Side-chain replacements in a nanobody against a RelE family toxin

The target is a RelE family toxin from a type II toxin-antitoxin system of Cyanophyceae: MTYTLQIPKTVQKQLQKISEPFHGQIIENLQQLKNDPRFGNAIKLKGSEGYRLRVGNYRILYDINDTEETITLRRIAHRREVYRSP

The starting binder is a nanobody, numbered sequentially along its chain: QVQLVESGGSLVQPGGSLRLSCAASGRTLSLVIMGWFRQAPGKEREFVAAINLLEDTTNYADSAKGRFTLSRDNTKNTVYLQMNSLKPDDTAVYYCAASLGFYSGSRAKDYDYWGQGTQVTVSS

This is the structural model for those sequences.
Amino acid sequence: MTYTLQIPKTVQKQLQKISEPFHGQIIENLQQLKNDPRFGNAIKLKGSEGYRLRVGNYRILYDINDTEETITLRRIAHRREVYRSP
Amino acid sequence: QVQLVESGGSLVQPGGSLRLSCAASGRTLSLVIMGWFRQAPGKEREFVAAINLLEDTTNYADSAKGRFTLSRDNTKNTVYLQMNSLKPDDTAVYYCAASLGFYSGSRAKDYDYWGQGTQVTVSS
């Protein structure tokens, strides 16, 4: 089962700013999410919608739509910034 | 750290079909875009088609739209270019390319890895 990944332009810009080795690690984890949207240490967020996946010092925030088999990324941010975002 | 190997180039008659393959090896999970370019004698290399490996979206040059289809094998690190209704103007060396970056995929300068090329000749 492979989900379709949707990456809004704002998230694409966030990813472009991330240097190696974390950029490559994030890409690899995104490929794995397509095969299992709840793999690894992905957790359902408490107090808000969606899921969070940890990749080193970065957090990937995303939504899962099982009916459409889609994953929509909301944000990729350094762990220090994830608590400051509106 | 990524190697790309093209195959499938051949001599075909006008109106014929051909399927090119590009096999990627190495650190392939970090790739964001794979694409095809072509270069005819005396011309500059031109974009043909690209696929975003994360979103599974494709982008085609105007010369390829409606005739060429780019696809991938998710269980292998291989992309395919199915070329139909071939014309003499499609004669070129076809190159596979791959990028680690988030680009549209239409510009050769944005690609990090290149294959050696495979010759496609469309002639009577």

All structures and outcomes here are computed predictions, not measurements.

If L29S/E55L is introduced into the binder, predicted binding stays about the same. In CDR1, serine touches target E28 as leucine did. In CDR2, L55 still rests against target I7 but cannot make glutamate's hydrogen bond to that residue's backbone, and binder F102 loses its packing against target Q16. The starting design remains the running best.

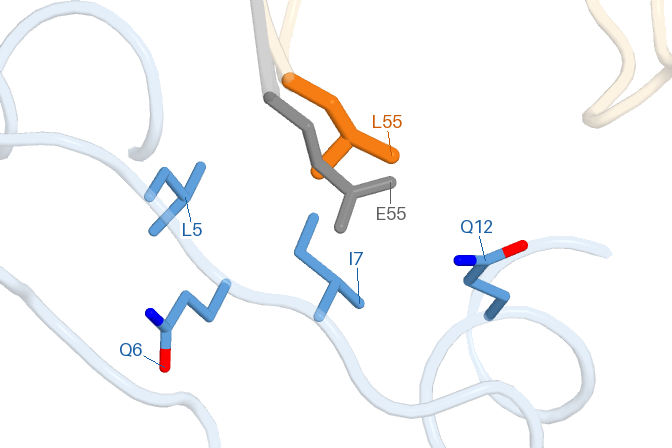
E55L near target L5, Q6, I7 and Q12, with the old side chain gray, the new one orange and target residues blue. Only one of the repeated predictions is pictured each time, with dashes for its possible hydrogen bonds; the text follows the consensus of the predictions, so the two can differ.

The sequence containing L29K/G101Y is predicted to bind more tightly. K29 keeps the contact with target E28. In CDR3, glycine had no steady contact, whereas tyrosine lies against target Q16 and H23 and hydrogen-bonds to E20. This added surface plausibly explains the gain, although the replacements are not separated. Both enter the running best.

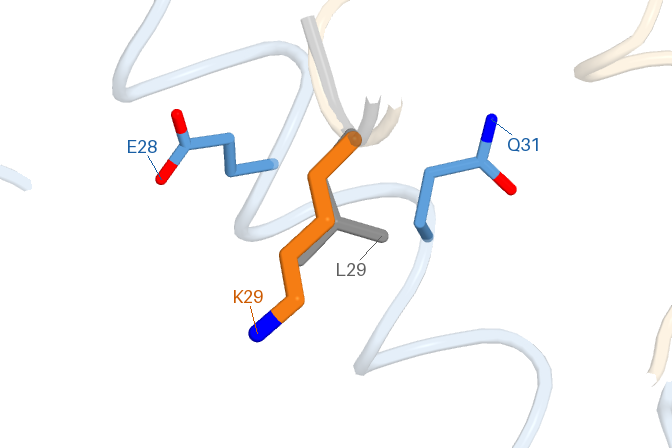
L29K beside target E28 and Q31.

The K29S/S30I variant shows improved binding in the model. Serine at 29 adds a hydrogen bond to target E28, and isoleucine covers target G24 and E28, which S30 only grazed. Glycine leaves room on a helix surface that a neighboring nonpolar side chain can fill. The backbone of binder L31 also gains a hydrogen bond to target Q31, while binder L54 loses target I27 and Y101 loses its bond to target E20. Both replacements are carried forward.

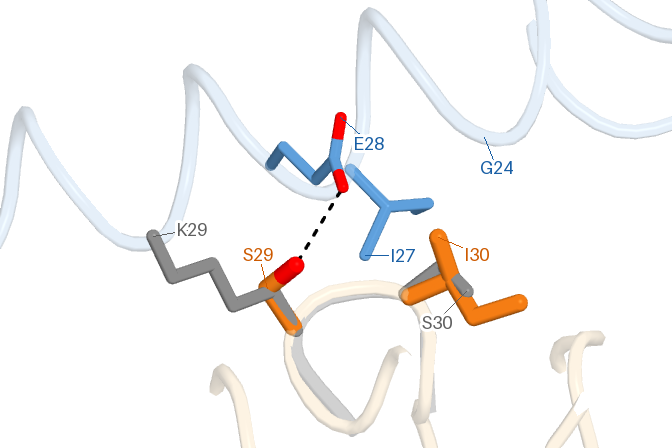
K29S/S30I with target G24, I27 and E28.

The R27Q/L54Y variant, set against the running best, is predicted to be a much weaker binder. Binder R27 formed a salt bridge with target E28, and L54 in CDR2 nestled among target L5, I7, L30 and Q31. The variant cannot be placed reliably on the target, so its contacts are unknown. Lost charge, added bulk or both could be responsible.

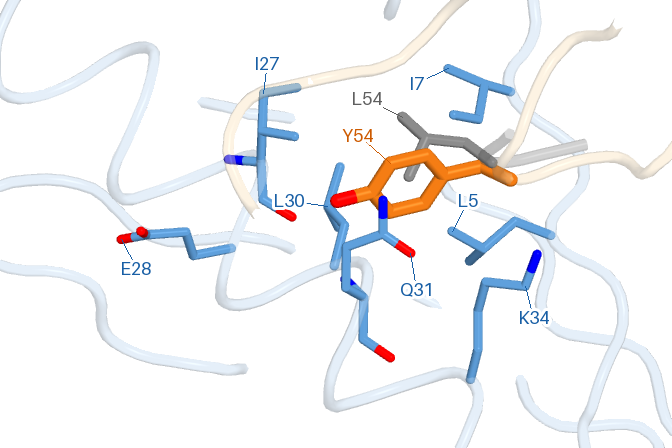
L54Y laid onto the earlier design's pose, among target L5, I7, L30 and Q31.

The I30Y/L54S variant is expected to show far weaker binding than the running best. Again the model finds no trustworthy arrangement. Tyrosine may be too large for isoleucine's place over target G24 and E28, and serine is probably too small and polar for leucine's largely hydrophobic site, but these effects cannot be told apart.

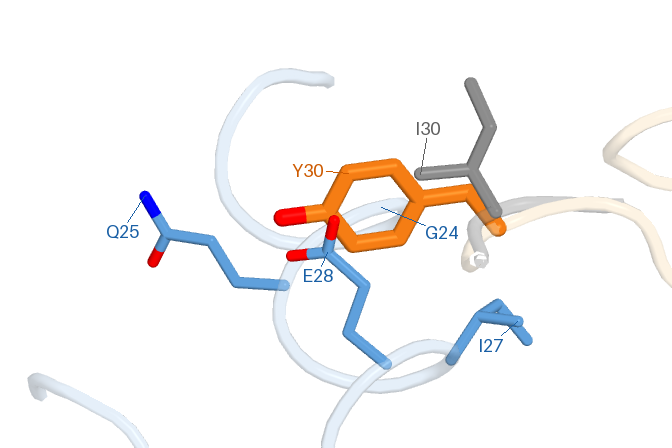
I30Y laid onto the earlier design's pose, near target G24, I27 and E28.

The likely effect of S29L/I30S, which restores two starting residues, is that binding gets weaker. The hydrogen bond to target E28 passes from position 29 to S30, but isoleucine's cover over target G24 goes. So do the binder's R27 salt bridge and L31 backbone bond, though L54 regains target I27. The serine and isoleucine pair seems to seat the whole loop better.

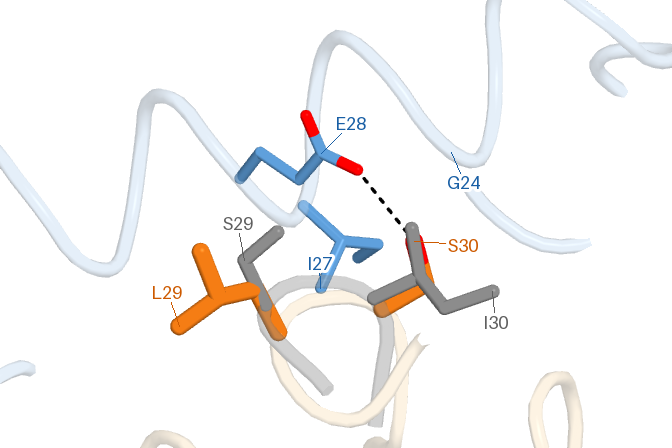
S29L/I30S with target G24, I27 and E28.

If V32I/Y101L is introduced, binding is predicted to weaken. In CDR1, I32 meets target I27 just as valine did. L101 only brushes target Q16 and H23, whereas tyrosine lay against H23. The binder's L31 backbone bond also goes, and its framework K76 approaches the like-charged target K34. Several losses could therefore contribute.

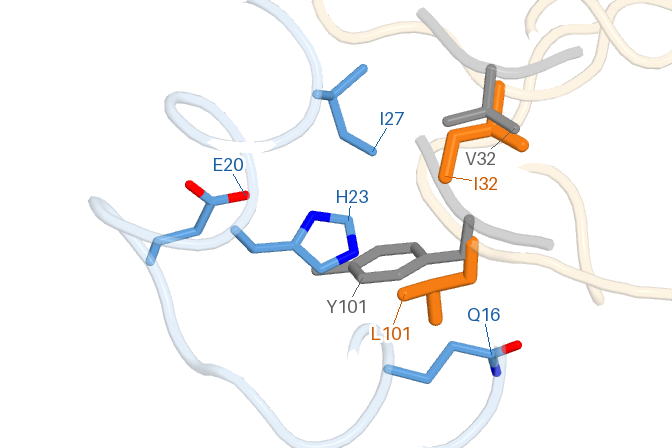
V32I/Y101L with target Q16, E20, H23 and I27.

The sequence containing Y101I binds more loosely in the prediction. Isoleucine hardly reaches target H23, and here only one residue has changed. A flat aromatic ring probably suits the histidine better than a branched aliphatic chain, so hydrophobicity alone does not appear sufficient.

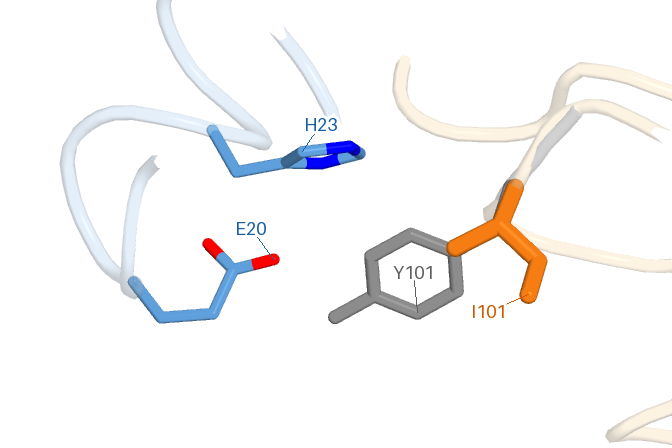
Y101I near target E20 and H23.

The L100R variant shows improved predicted binding. This CDR3 leucine only skimmed target H23, while the long, positive arginine forms a salt bridge with target E20. Binder Y101 also recovers its hydrogen bond to E20, and together these apparently outweigh the loss of a bond from the binder's L53 backbone to target K34. L100R joins the running best.

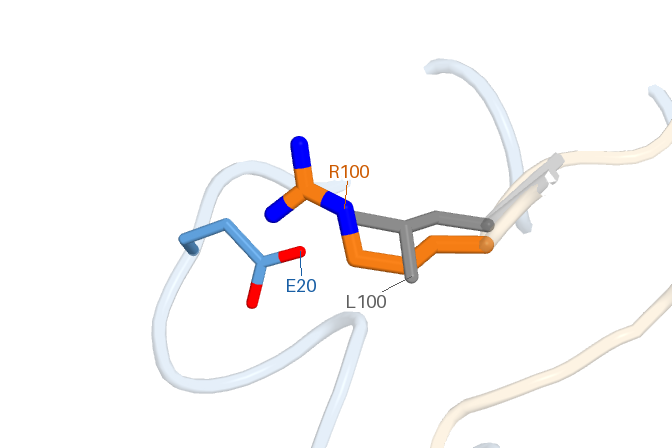
L100R beside target E20.

The D56K/Y101K variant, set against the running best, is a far weaker binder in the model. D56 in CDR2 formed a salt bridge with target K34, and lysine puts a like charge there with little contact. K101 gives up target E20 and H23 and merely grazes Q16, so a positive charge near E20 does not guarantee a bridge. Either replacement could account for much of the drop.

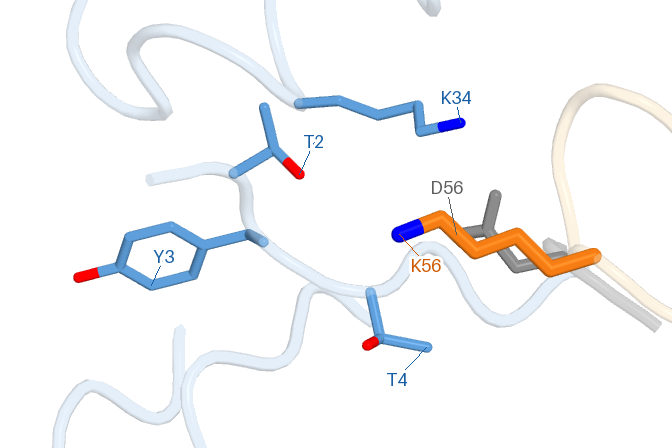
D56K near target T2, Y3, T4 and K34.

The M34I/R100T variant is expected to bind on par with the running best. Binder position 34 makes no steady target contact with either side chain. T100 sits loosely near target H23 and I27, and both the salt bridge and Y101's hydrogen bond to target E20 disappear. The contacts do not explain why this costs so little, but the bridge seems dispensable in this combination. The running best keeps M34 and R100.

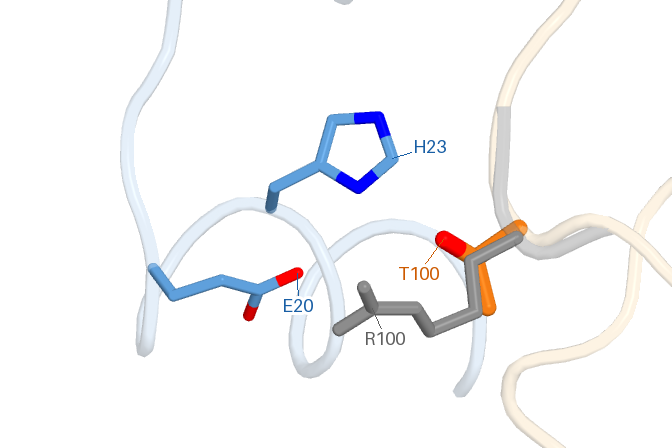
R100T near target E20 and H23.

The likely effect of L31Q/D56A is that binding gets much weaker. The new CDR1 glutamine loses the backbone hydrogen bond to target Q31, and alanine abandons the salt bridge to target K34. Both designs that remove D56 fare very poorly, which suggests that its negative charge matters, although each carries a second replacement.

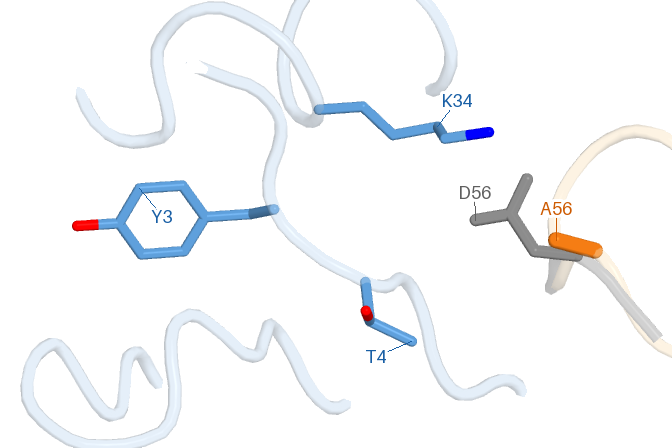
D56A near target Y3, T4 and K34.

If L54I is introduced, the model predicts that binding weakens. Isoleucine retains target L5, I7 and Q31 and the backbone bond to target K34, but loses target L30. The two side chains are isomers, so shape is the likely cause: branching next to the backbone seems to fill this site less well.

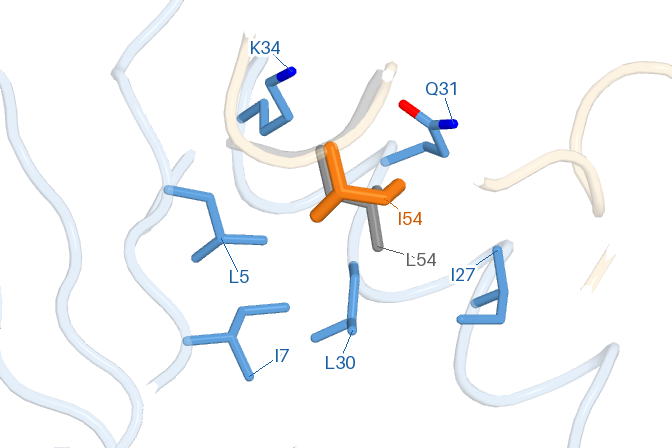
L54I among target L5, I7, L30 and Q31.

The sequence containing L54Y alone is predicted to bind far more loosely. Tyrosine touches target L5 and I7 and hydrogen-bonds to Q31, but loses L30 and the backbone bond to K34. Binder E55 trades its bond to the target I7 backbone for one to target Q12, and the binder's L31 backbone bond goes. The long, polar-tipped ring appears to disturb the surrounding interface, and may also explain the result of R27Q/L54Y.

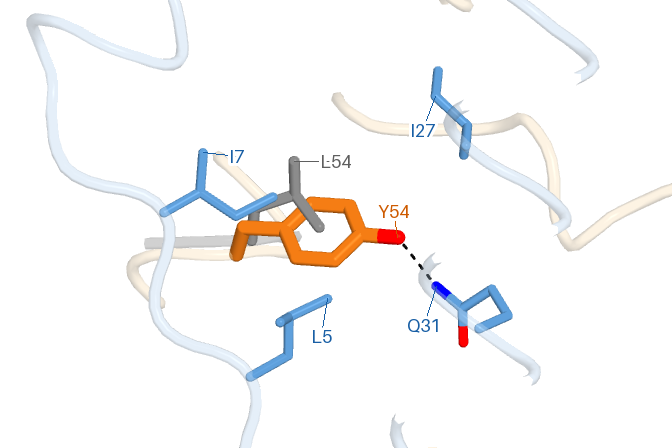
L54Y with the old binder laid onto the new pose, near target L5, I7, I27 and Q31.

The S29R variant shows essentially unchanged binding in the model. Arginine touches target E28 but loses serine's hydrogen bond and forms no salt bridge. That bond thus seems to contribute little on its own, and position 29 looks tolerant. Serine stays.

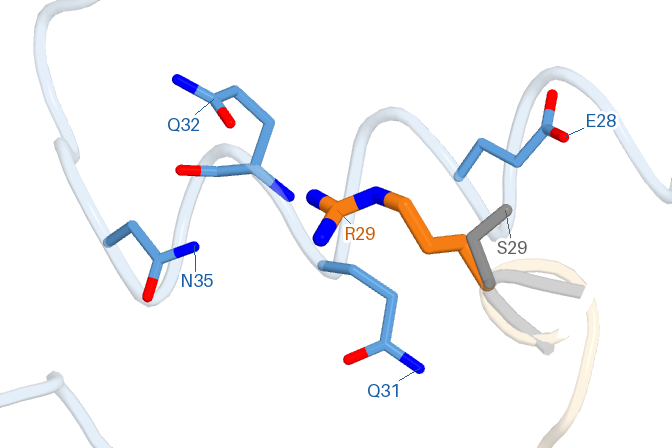
S29R near target E28, Q31, Q32 and N35.

The Y101T variant, set against the running best, is predicted to be an equivalent binder. Threonine rests against target Q16 in place of tyrosine's contacts with target E20 and H23, and binder F102 loses its backbone bond to Q16. A ring is therefore not required. Threonine's small polar side chain may find an alternative fit that isoleucine did not, although isoleucine was tried before R100 was present. Tyrosine is retained.

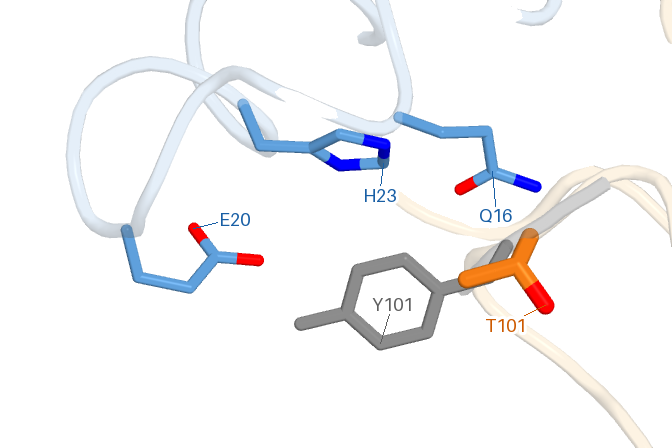
Y101T near target Q16, E20 and H23.

The L53I/R100Y variant is expected to show weaker binding than the running best. In CDR2, I53 gains a backbone bond to target K34, which leucine only brushed. Y100 scarcely meets target H23, and the binder's links to target E20 vanish along with its L31 backbone bond. Since the design with T100 also lost E20 with little penalty, tyrosine's bulk or the replacement at 53 may contribute.

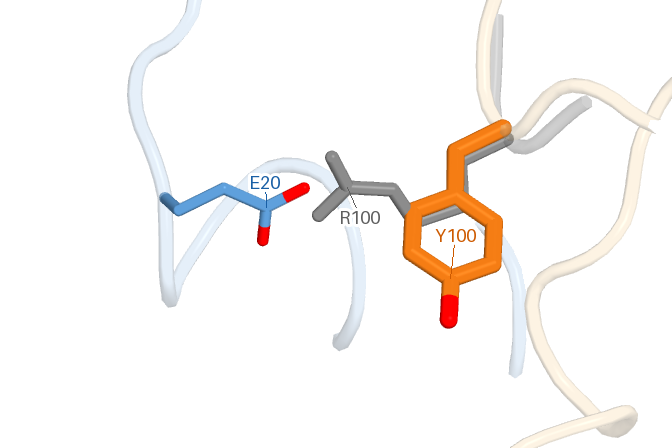
R100Y near target E20.

The likely effect of L54V is that binding gets weaker. Valine keeps target L5 and the backbone bond to target K34 but falls short of I7, L30 and Q31, and binder Y101 loses its bond to target E20. The shorter chain presumably leaves the site underfilled.

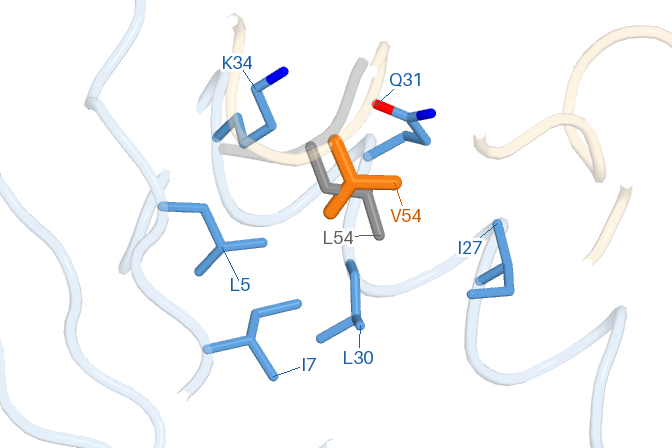
L54V among target L5, I7, L30 and Q31.

If L54F/F102R is introduced, predicted binding weakens. F54 keeps leucine's contacts, extends to target I27 and K34, and adds a backbone-to-backbone hydrogen bond with target L5. In CDR3, however, F102 had covered target I7, Q12, L15 and Q16, and arginine only grazes Q16, although binder Y103 picks up I7 and Q12. Losing that nonpolar cover is the likelier cause, and the merit of F54 alone remains unknown.

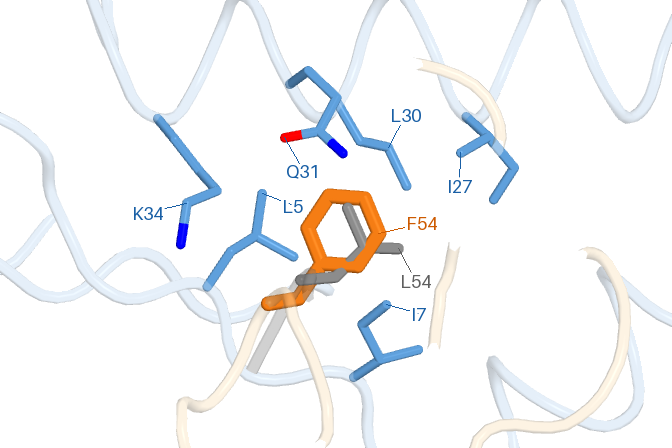
L54F among target L5, I7, I27, L30, Q31 and K34.

The best design overall carries L29S/S30I/L100R/G101Y relative to the start, and is predicted to bind far better, with a confidently modelled interface: QVQLVESGGSLVQPGGSLRLSCAASGRTSILVIMGWFRQAPGKEREFVAAINLLEDTTNYADSAKGRFTLSRDNTKNTVYLQMNSLKPDDTAVYYCAASRYFYSGSRAKDYDYWGQGTQVTVSS

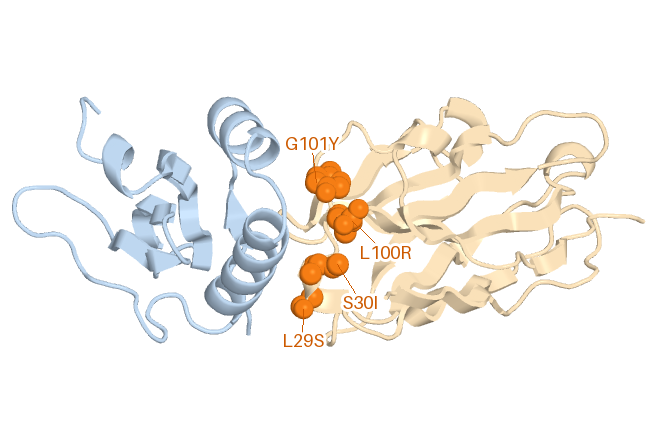
The final complex, with the target pale blue, the binder pale orange and the side chains that differ from the start as orange spheres.

The predictions favor a binder that covers the target's hydrophobic surface with well-fitted side chains. Leucine at binder position 54 suits the site formed by target L5, I7, L30 and Q31, where isoleucine, valine and especially tyrosine are best avoided. Binder F102 covers the adjoining patch at target I7 and L15 and is probably best kept aromatic and uncharged. In CDR1, the favored arrangement puts I30 over target G24, V32 against target I27 and the L31 backbone within bonding distance of target Q31.

Around this core, the predictions favor complementary charges: binder D56 facing target K34, R27 facing target E28 and R100 facing target E20. Designs that remove D56 or R27 fare very poorly, though neither is replaced alone, while R100 improves on leucine without appearing essential. Position 101 does well with tyrosine or threonine, and poorly in designs with leucine, isoleucine or lysine. Position 29 accepts varied side chains and looks like the freest place to make changes.